The target is a bacterial 3-hydroxyacyl-CoA dehydrogenase C-terminal domain-containing protein.

Target sequence: MRAVAFARQLKQEPVMVADGPGLVRARVVCCLINEAVSALMEGVASAEDIDKAMKLGTNYPYGPLEWADFIGLDTVLGILTGLFKEWGEDRYRPCPLLRHMVAARQLGRKTGQGFFSYNKAE

Starting minibinder sequence: SDEELEEERKSIFFKIIRRFLSSLAQSSGDEGKPDAYLAGEMLVEMAENSGNPEITEAVKRLAREFLS

The predicted pose of the binder on its target:
Amino acid sequence: MRAVAFARQLKQEPVMVADGPGLVRARVVCCLINEAVSALMEGVASAEDIDKAMKLGTNYPYGPLEWADFIGLDTVLGILTGLFKEWGEDRYRPCPLLRHMVAARQLGRKTGQGFFSYNKAE
Amino acid sequence: SDEELEEERKSIFFKIIRRFLSSLAQSSGDEGKPDAYLAGEMLVEMAENSGNPEITEAVKRLAREFLS
């Protein structure tokens, strides 16, 4: 086990969701992310404190907002949008903050900015 | 203090997971109930793996409250 291998496994799982038997798990994970984004938008805590709190209660090396940055906010939004169109249930309605960040091209690690800042060039 | 910071983080954690479980547990037909049940099982497994028995028991109580 290595932290790099674990992180790559988590990254791979979100990519596989649209095509594989894990659709139910991805659906649930995206709903958790959406609730975390709603808490951020409502000012419950900072993005850092939300993720630290979620790590306190789990054994994951990433909180939901870090995970969203790893997956890509556009991918999370796409999954939630598709679920909302299919089922029409408010639990799948993407948080407005998520939509605004995607529109602003703040997509996570791949753009250098999501809920957190990433600087590959240093 | 460190104790106050940890209590604040616990409060944030439970606020988010309570809202998450409540949202998934809302009556929406048969398709919504498997998601809520899966979410409860996933959260309990995660809490058990955290190694914090106080948090684990609280998560189990919340899952039972919203998903039974």

All structures and outcomes described here are computed predictions, and none has been tested by experiment.

The first mutant of the binder carries K10->M and L24->D. In the starting design, which serves as the baseline, K10 grazes target L56, while L24 rests against target C31 and R91. The mutant is strongly disfavored by the calculation and yields no reliable bound structure. Putting a carboxylate in place of a packed leucine is a plausible cause, but there are no new contacts to examine and K10->M may share the responsibility.

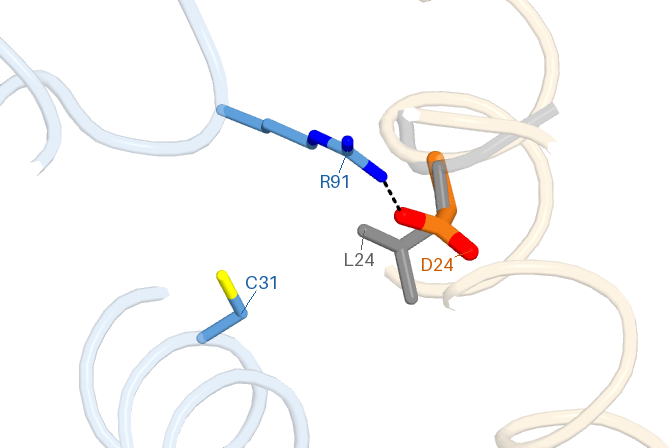
L24->D beside target C31 and R91, with the old side chain in gray, the new one in orange and target residues in blue. Throughout, dashed lines are the polar contacts of just the one model drawn; a bond that most other predictions lack is treated as absent in the text.

F13->M and R19->H come next. Binder F13 lies over target A53, M54 and G57, and R19 forms salt bridges with target E35 and E42. This pair underperforms in silico. Methionine covers the same patch as the phenylalanine, but histidine only brushes E35. Shorter than arginine and mostly uncharged, it probably cannot serve these acidic residues.

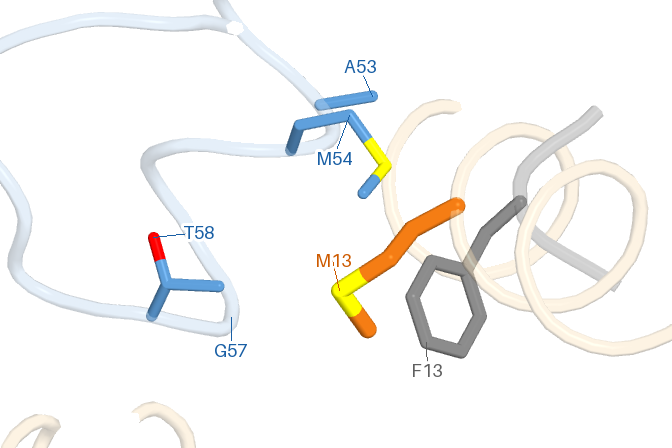
F13->M with target A53, M54, G57 and T58.

Another mutant combines F20->L, P34->Y and M46->R. Binder F20 contacts target V28, C31, L32 and E35, P34 has no lasting partner, and M46 leans on target T58 and Y60. The calculation favors the combination, and it becomes the baseline. L20 keeps its predecessor's contacts except V28, and Y34 reaches target V24. R46 preserves the methionine's packing while hydrogen bonding to the target backbone at T58 and N59, a good use of a long side chain with a polar tip. Any of these changes could contribute to the gain.

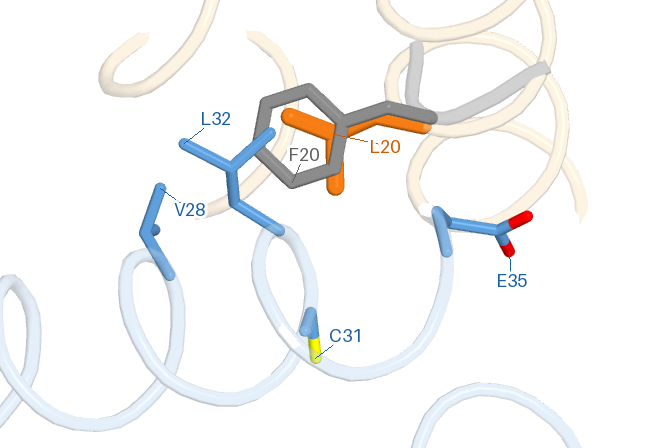
F20->L with target V28, C31, L32 and E35.

I16->V is then paired with Y34->F. Binder I16 sits against target A39 and M54, and Y34 against target V24. The mutant underperforms in silico by a wide margin. V16 retains M54 but exchanges A39 for A36, while F34 meets target F6 and L10, well outside the original site. Such small chemical changes may have unsettled the way the binder sits, although their effects cannot be separated.

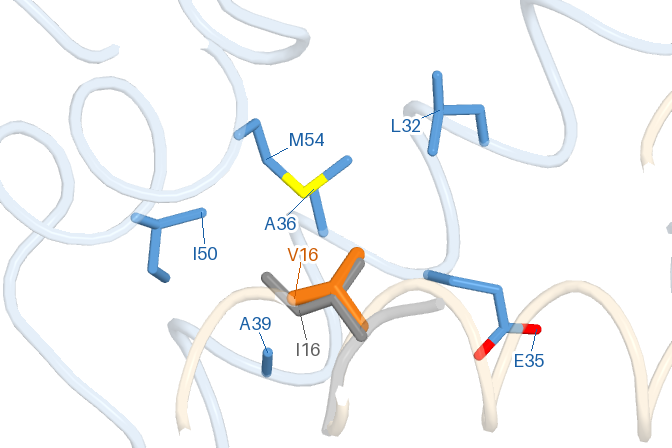
I16->V with target L32, E35, A36, A39, I50 and M54.

The next substitutions are S23->R and L38->V. Binder S23 scarcely reaches target E35 and R91, and L38 contacts target V24 and R25. Together they outperform the baseline in silico, and both are carried forward. R23 extends along target E35, D90 and R91, forming salt bridges with the two acids, while V38 touches target V24 and V28. Arginine's reach into an acidic patch is the likeliest benefit, though the valine may also help.

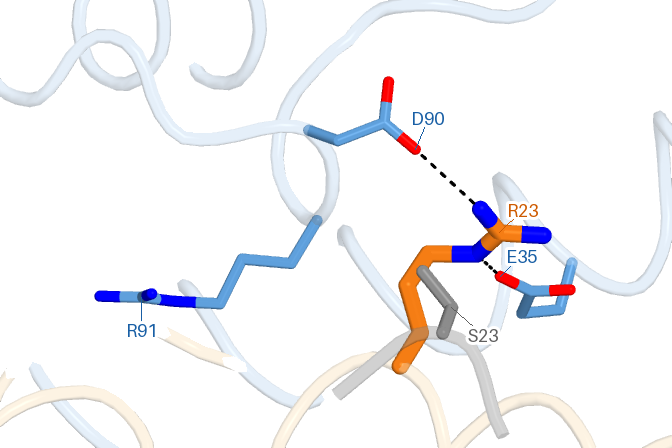
S23->R with target E35, D90 and R91.

S27->A, D30->L and R46->E are made together. Binder S27 hydrogen bonds to target R91, D30 has no regular contact, and R46 engages target T58, N59 and Y60. The calculation finds little difference, so the baseline stands. A27 now simply rests against R91, and L30 remains unengaged. E46 still lies along T58 and Y60 and bonds to the N59 backbone, which suggests that reach and hydrogen bonding matter more here than a positive charge.

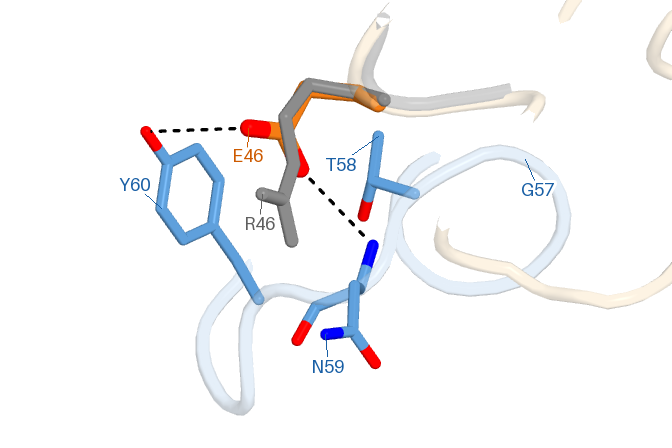
R46->E with target G57, T58, N59 and Y60.

A further mutant introduces R9->L, L20->R and L67->W. Binder R9 touches target K52 and A53, close to the lysine's like charge. L20 nestles among target C31, L32 and E35, and L67 is off the interface. This set is heavily disfavored by the calculation. L9 keeps the old neighbors and W67 finds none, but R20 retains only C31, and binder L24, S28 and Y34 all lose contacts. Forcing a long, charged group into the largely nonpolar site at position 20 is the most likely problem.

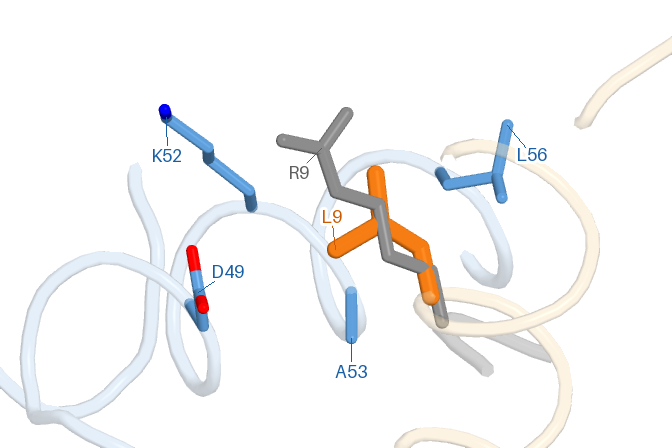
R9->L with target D49, K52, A53 and L56.

R9->E alone reverses the charge that lies against target K52 and A53. It underperforms in silico. Glutamate keeps both contacts and forms a salt bridge with K52, so the contacts do not explain the result. Nearby target D49 might offset the attraction, but whatever the cause, a new ion pair does not guarantee a better design.

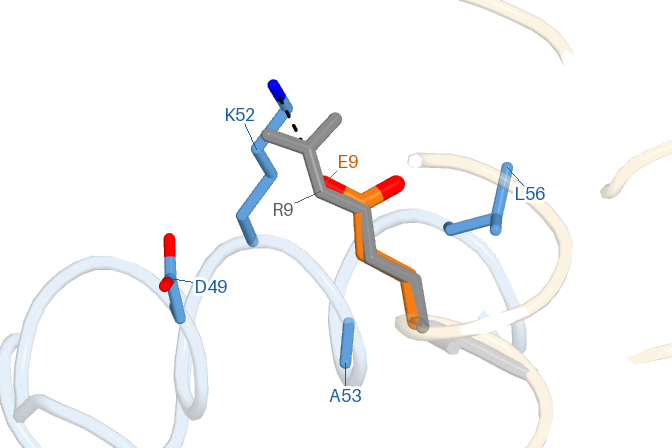
R9->E with target D49, K52, A53 and L56.

R9->F is tried with S28->G and S50->E. Besides R9's contacts with target K52 and A53, the baseline has S28 hydrogen bonded to target E89 and S50 skimming target L56, G57 and N59. The calculation disfavors this mutant. F9 spreads across target D49, K52, A53 and L56, but G28 cannot supply the serine's hydrogen bond, and E50 only grazes N59. Binder D35 and R46 also lose hydrogen bonds, to target Y92 and T58 respectively. These scattered losses may outweigh the broader packing.

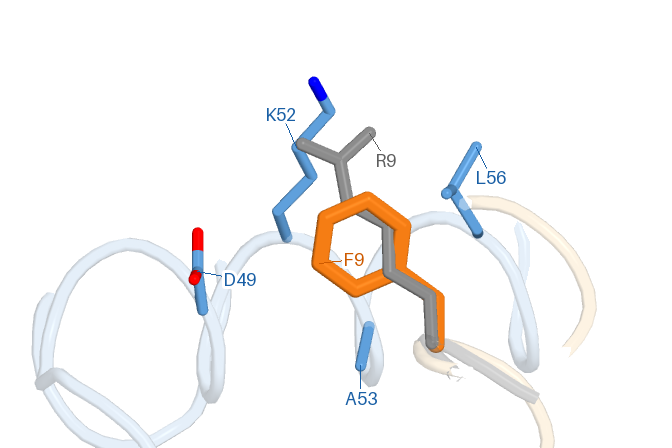
R9->F with target D49, K52, A53 and L56.

I12->A, F13->L and I16->V alter one face of the binder's first helix. I12 contacts target A45, I50 and A53; F13 covers target A53, M54, G57 and T58; and I16 meets target A39 and M54. The mutant underperforms severely in silico, with no dependable placement on the target. Each replacement is still nonpolar but smaller, so this patch probably needs volume and shape as well as hydrophobicity.

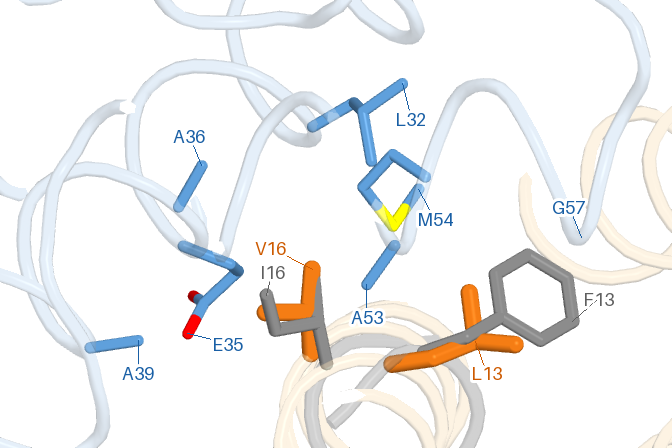
I16->V and F13->L with target L32, E35, A36, A39, A53, M54 and G57.

In the mutant with I12->M and R19->K, the outgoing isoleucine touches target A45, I50 and A53, and the outgoing arginine bridges target E35 and E42. The pair is disfavored by the calculation. M12 adds target V44, but binder K15 loses that same partner and F13 loses target A53. K19 pairs only with E42. Lysine's compact ammonium group may be unable to span the acids as a guanidinium does, and the methionine may also displace its neighbors.

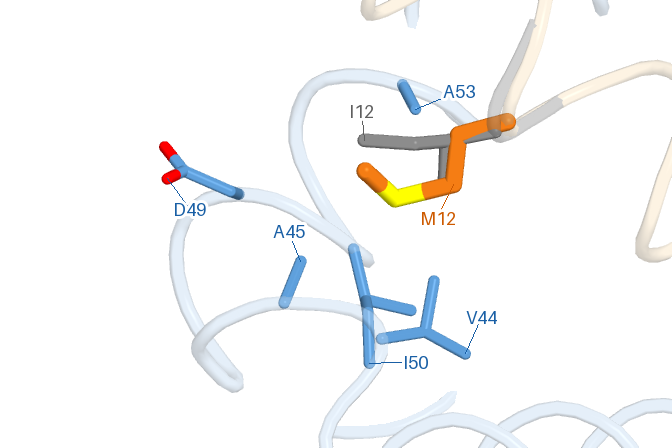
I12->M with target V44, A45, D49, I50 and A53.

E57->D changes a residue in the binder's third helix that has no persistent contact with the target. The mutant performs about as well as the baseline in silico and is not retained. Aspartate also stays clear of the target and preserves the charge, leaving little reason for a difference.

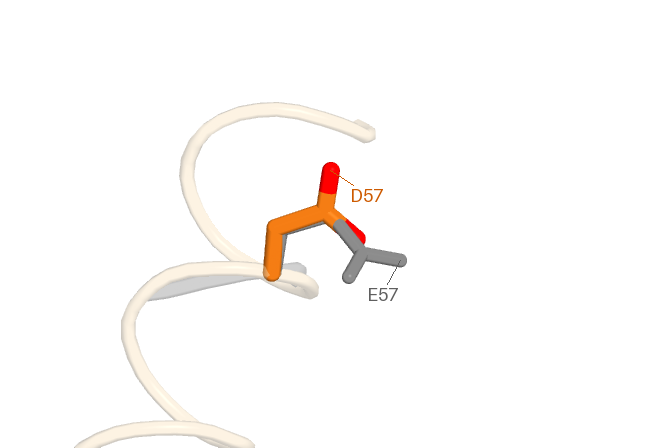
E57->D, with no target residue near enough to be drawn.

R19->V, R46->K and N49->K replace three polar binder residues. R19 pairs with target E35 and E42, R46 contacts target T58 and Y60 and bonds to the backbone of T58 and N59, and N49 makes a backbone hydrogen bond with target N59. The calculation disfavors the trio. V19 hardly reaches E35, and K49 hardly reaches N59. K46 keeps only its packing against T58 and brings its charge near target R25. The loss of polar links in separate parts of the interface probably accounts for the decline.

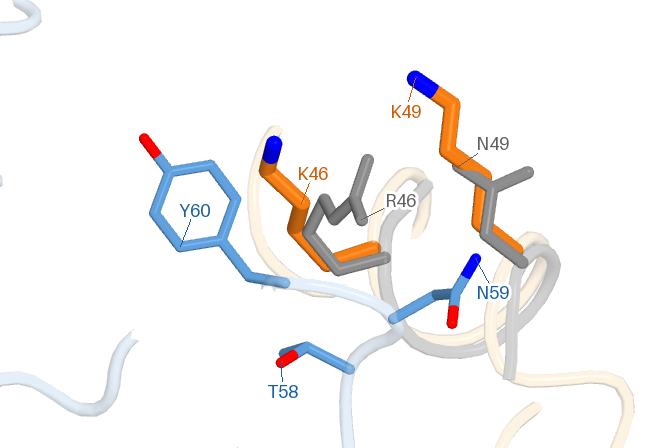
R46->K and N49->K with target T58, N59 and Y60.

I17->V shortens a binder side chain that only lightly touches target M54. The calculation shows no clear preference, and isoleucine stays. Valine makes the same glancing contact, so the missing methyl group apparently does little at the interface. The hydrogen bond from binder S28 to target E89 also disappears without evident cost.

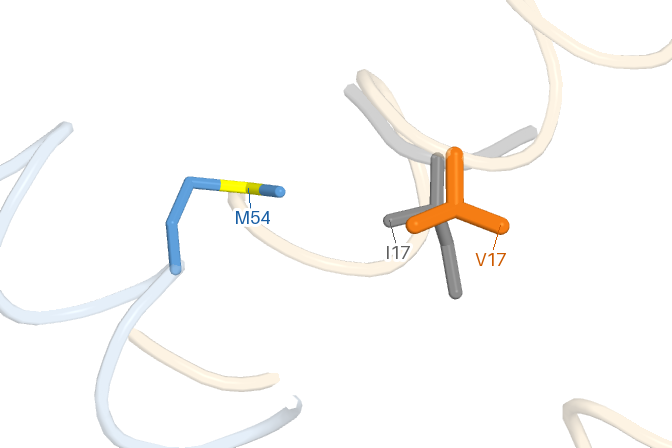
I17->V with target M54.

E31->A and Y37->M both fall in the binder's second helix, where E31 rests against target W87 and Y37 has no stable partner. In silico, the mutant is roughly level with the baseline, which is kept. A31 gives up W87 and just brushes target R91, while M37 remains out of contact. The packing against W87 seems dispensable in this setting.

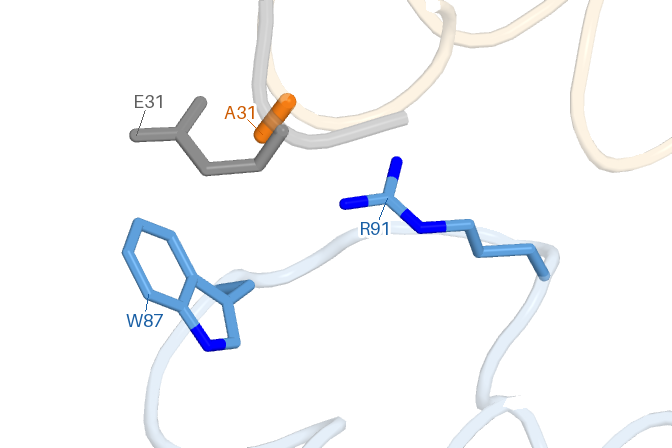
E31->A with target W87 and R91.

E6->A and L67->E lie near opposite ends of the binder. E6 makes slight contact with target L56, and L67 makes no sustained contact at all. The pair is neither favored nor disfavored by the calculation and is set aside. Neither new residue engages the target, consistent with both positions lying outside the working interface.

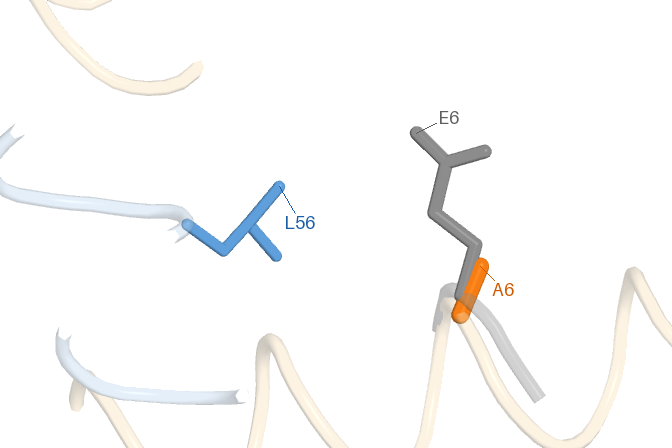
E6->A with target L56.

R9->L returns, now with G29->T and N49->S. Binder R9 lies against target K52 and A53, G29 is a loop residue without a regular partner, and N49 has its backbone hydrogen bond with target N59. This mutant outperforms the baseline in silico and replaces it. L9 contacts target D49, K52 and A53, T29 edges toward target E89 and R91, and S49 preserves the hydrogen bond. Leucine may help by covering this surface without carrying a charge, though no mutant isolates its effect. Its presence here also strengthens the suspicion that L20->R caused the earlier decline.

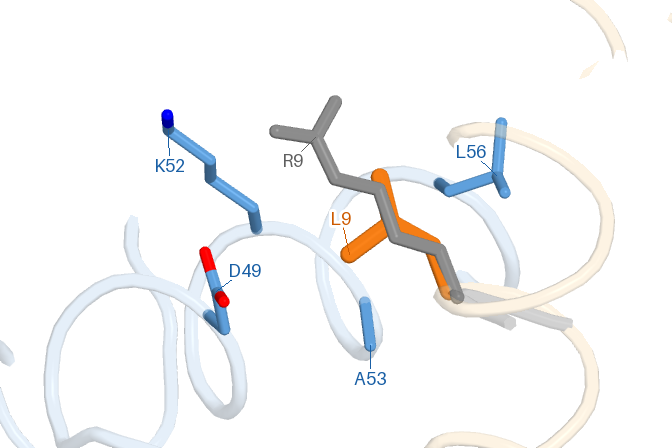
R9->L with target D49, K52, A53 and L56.

D35->L replaces a binder aspartate that forms salt bridges with target R27 and R91 and a hydrogen bond with target Y92. The substitution is favored by the calculation and joins the baseline. L35 settles against target R27, V28 and Y92. Meanwhile, binder E31 takes up the salt bridges to both arginines, and T29 gains a hydrogen bond to R91. The likely benefit is a division of labor: leucine supplies nonpolar packing without the cost of shielding a carboxylate from water, while a neighboring acid satisfies the charges.

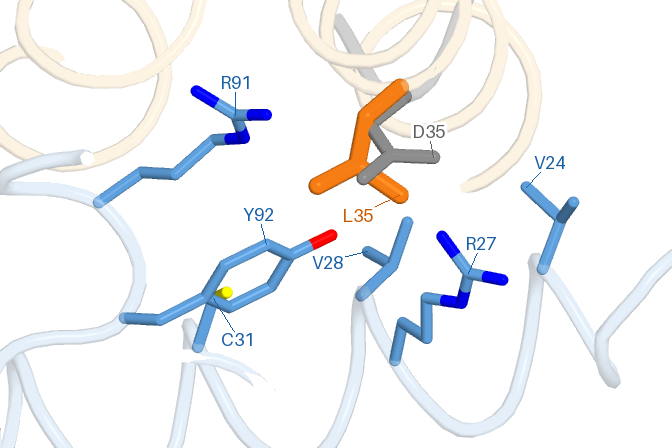
D35->L with target V24, R27, V28, C31, R91 and Y92.

K10->L, K15->Q and I55->M are combined next. Binder K10 skims target L56, K15 lies against target V44, and I55 contacts L56. The mutant underperforms in silico. L10 meets L56 more fully, Q15 keeps V44, and M55 shifts to target G57. Elsewhere some contacts form, but binder I12 loses target I50, R23 loses its packing against target E35, and T29 loses its hydrogen bond to target R91. A small shift of the whole interface may be responsible, but no single substitution stands out.

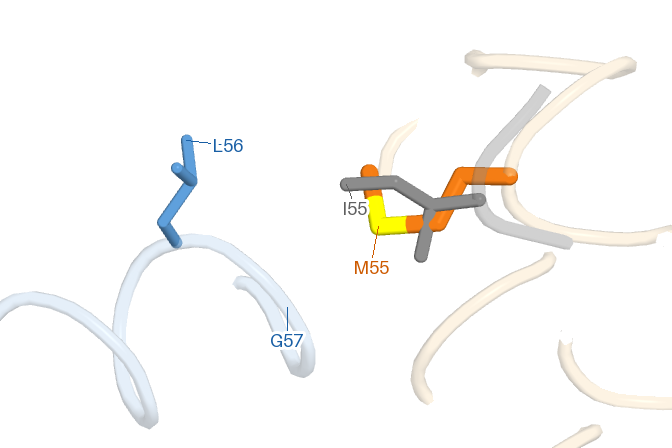
I55->M with target L56 and G57.

The best design overall is therefore the baseline established by D35->L. It carries R9->L, F20->L, S23->R, G29->T, P34->Y, D35->L, L38->V, M46->R and N49->S. The calculation strongly favors it over the starting design and models its interface with confidence.

Final sequence: SDEELEEELKSIFFKIIRRLLSRLAQSSTDEGKYLAYVAGEMLVERAESSGNPEITEAVKRLAREFLS

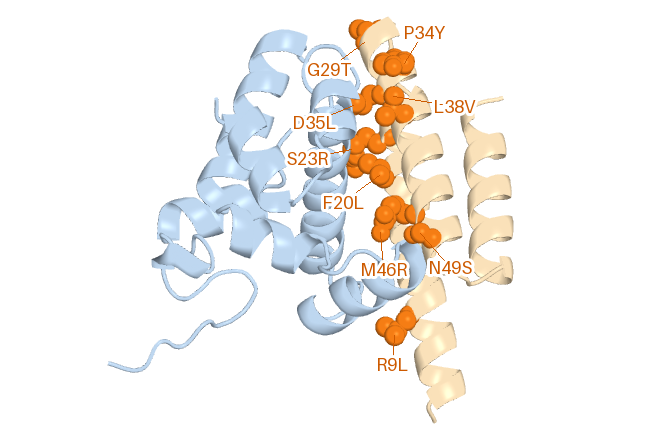
The whole final complex, with the target in pale blue, the binder in pale orange and the side chains that differ from the start as orange spheres.

For this target, the predictions favor a well-filled nonpolar face on the binder's first helix. Binder I12, F13 and I16 cover the target surface around A39, A45, I50, A53 and M54, while L20 and L24 gather around target C31. Leucine suits the edge of this face at position 9. Beside it, the predictions favor arginines at binder positions 19 and 23, long enough to reach the target's acidic E35, E42 and D90.

On the second helix, the clearest computed preference is leucine over aspartate at position 35, with binder E31 available to pair with target R27 and R91. Binder Y34 and V38 cover target V24. Position 46 appears to suit a long side chain that can lie along target T58 and Y60 and hydrogen bond to the nearby backbone, and serine at position 49 maintains the link to target N59.

The calculation disfavors mutants that shrink the central hydrophobic residues, put charges at binder positions 20 or 24, or replace R19, although each of these lessons comes from combined substitutions. It also disfavors glutamate at position 9, despite the salt bridge it forms. The changes tried at peripheral binder positions such as 6, 17, 37 and 57 offer no predicted gain.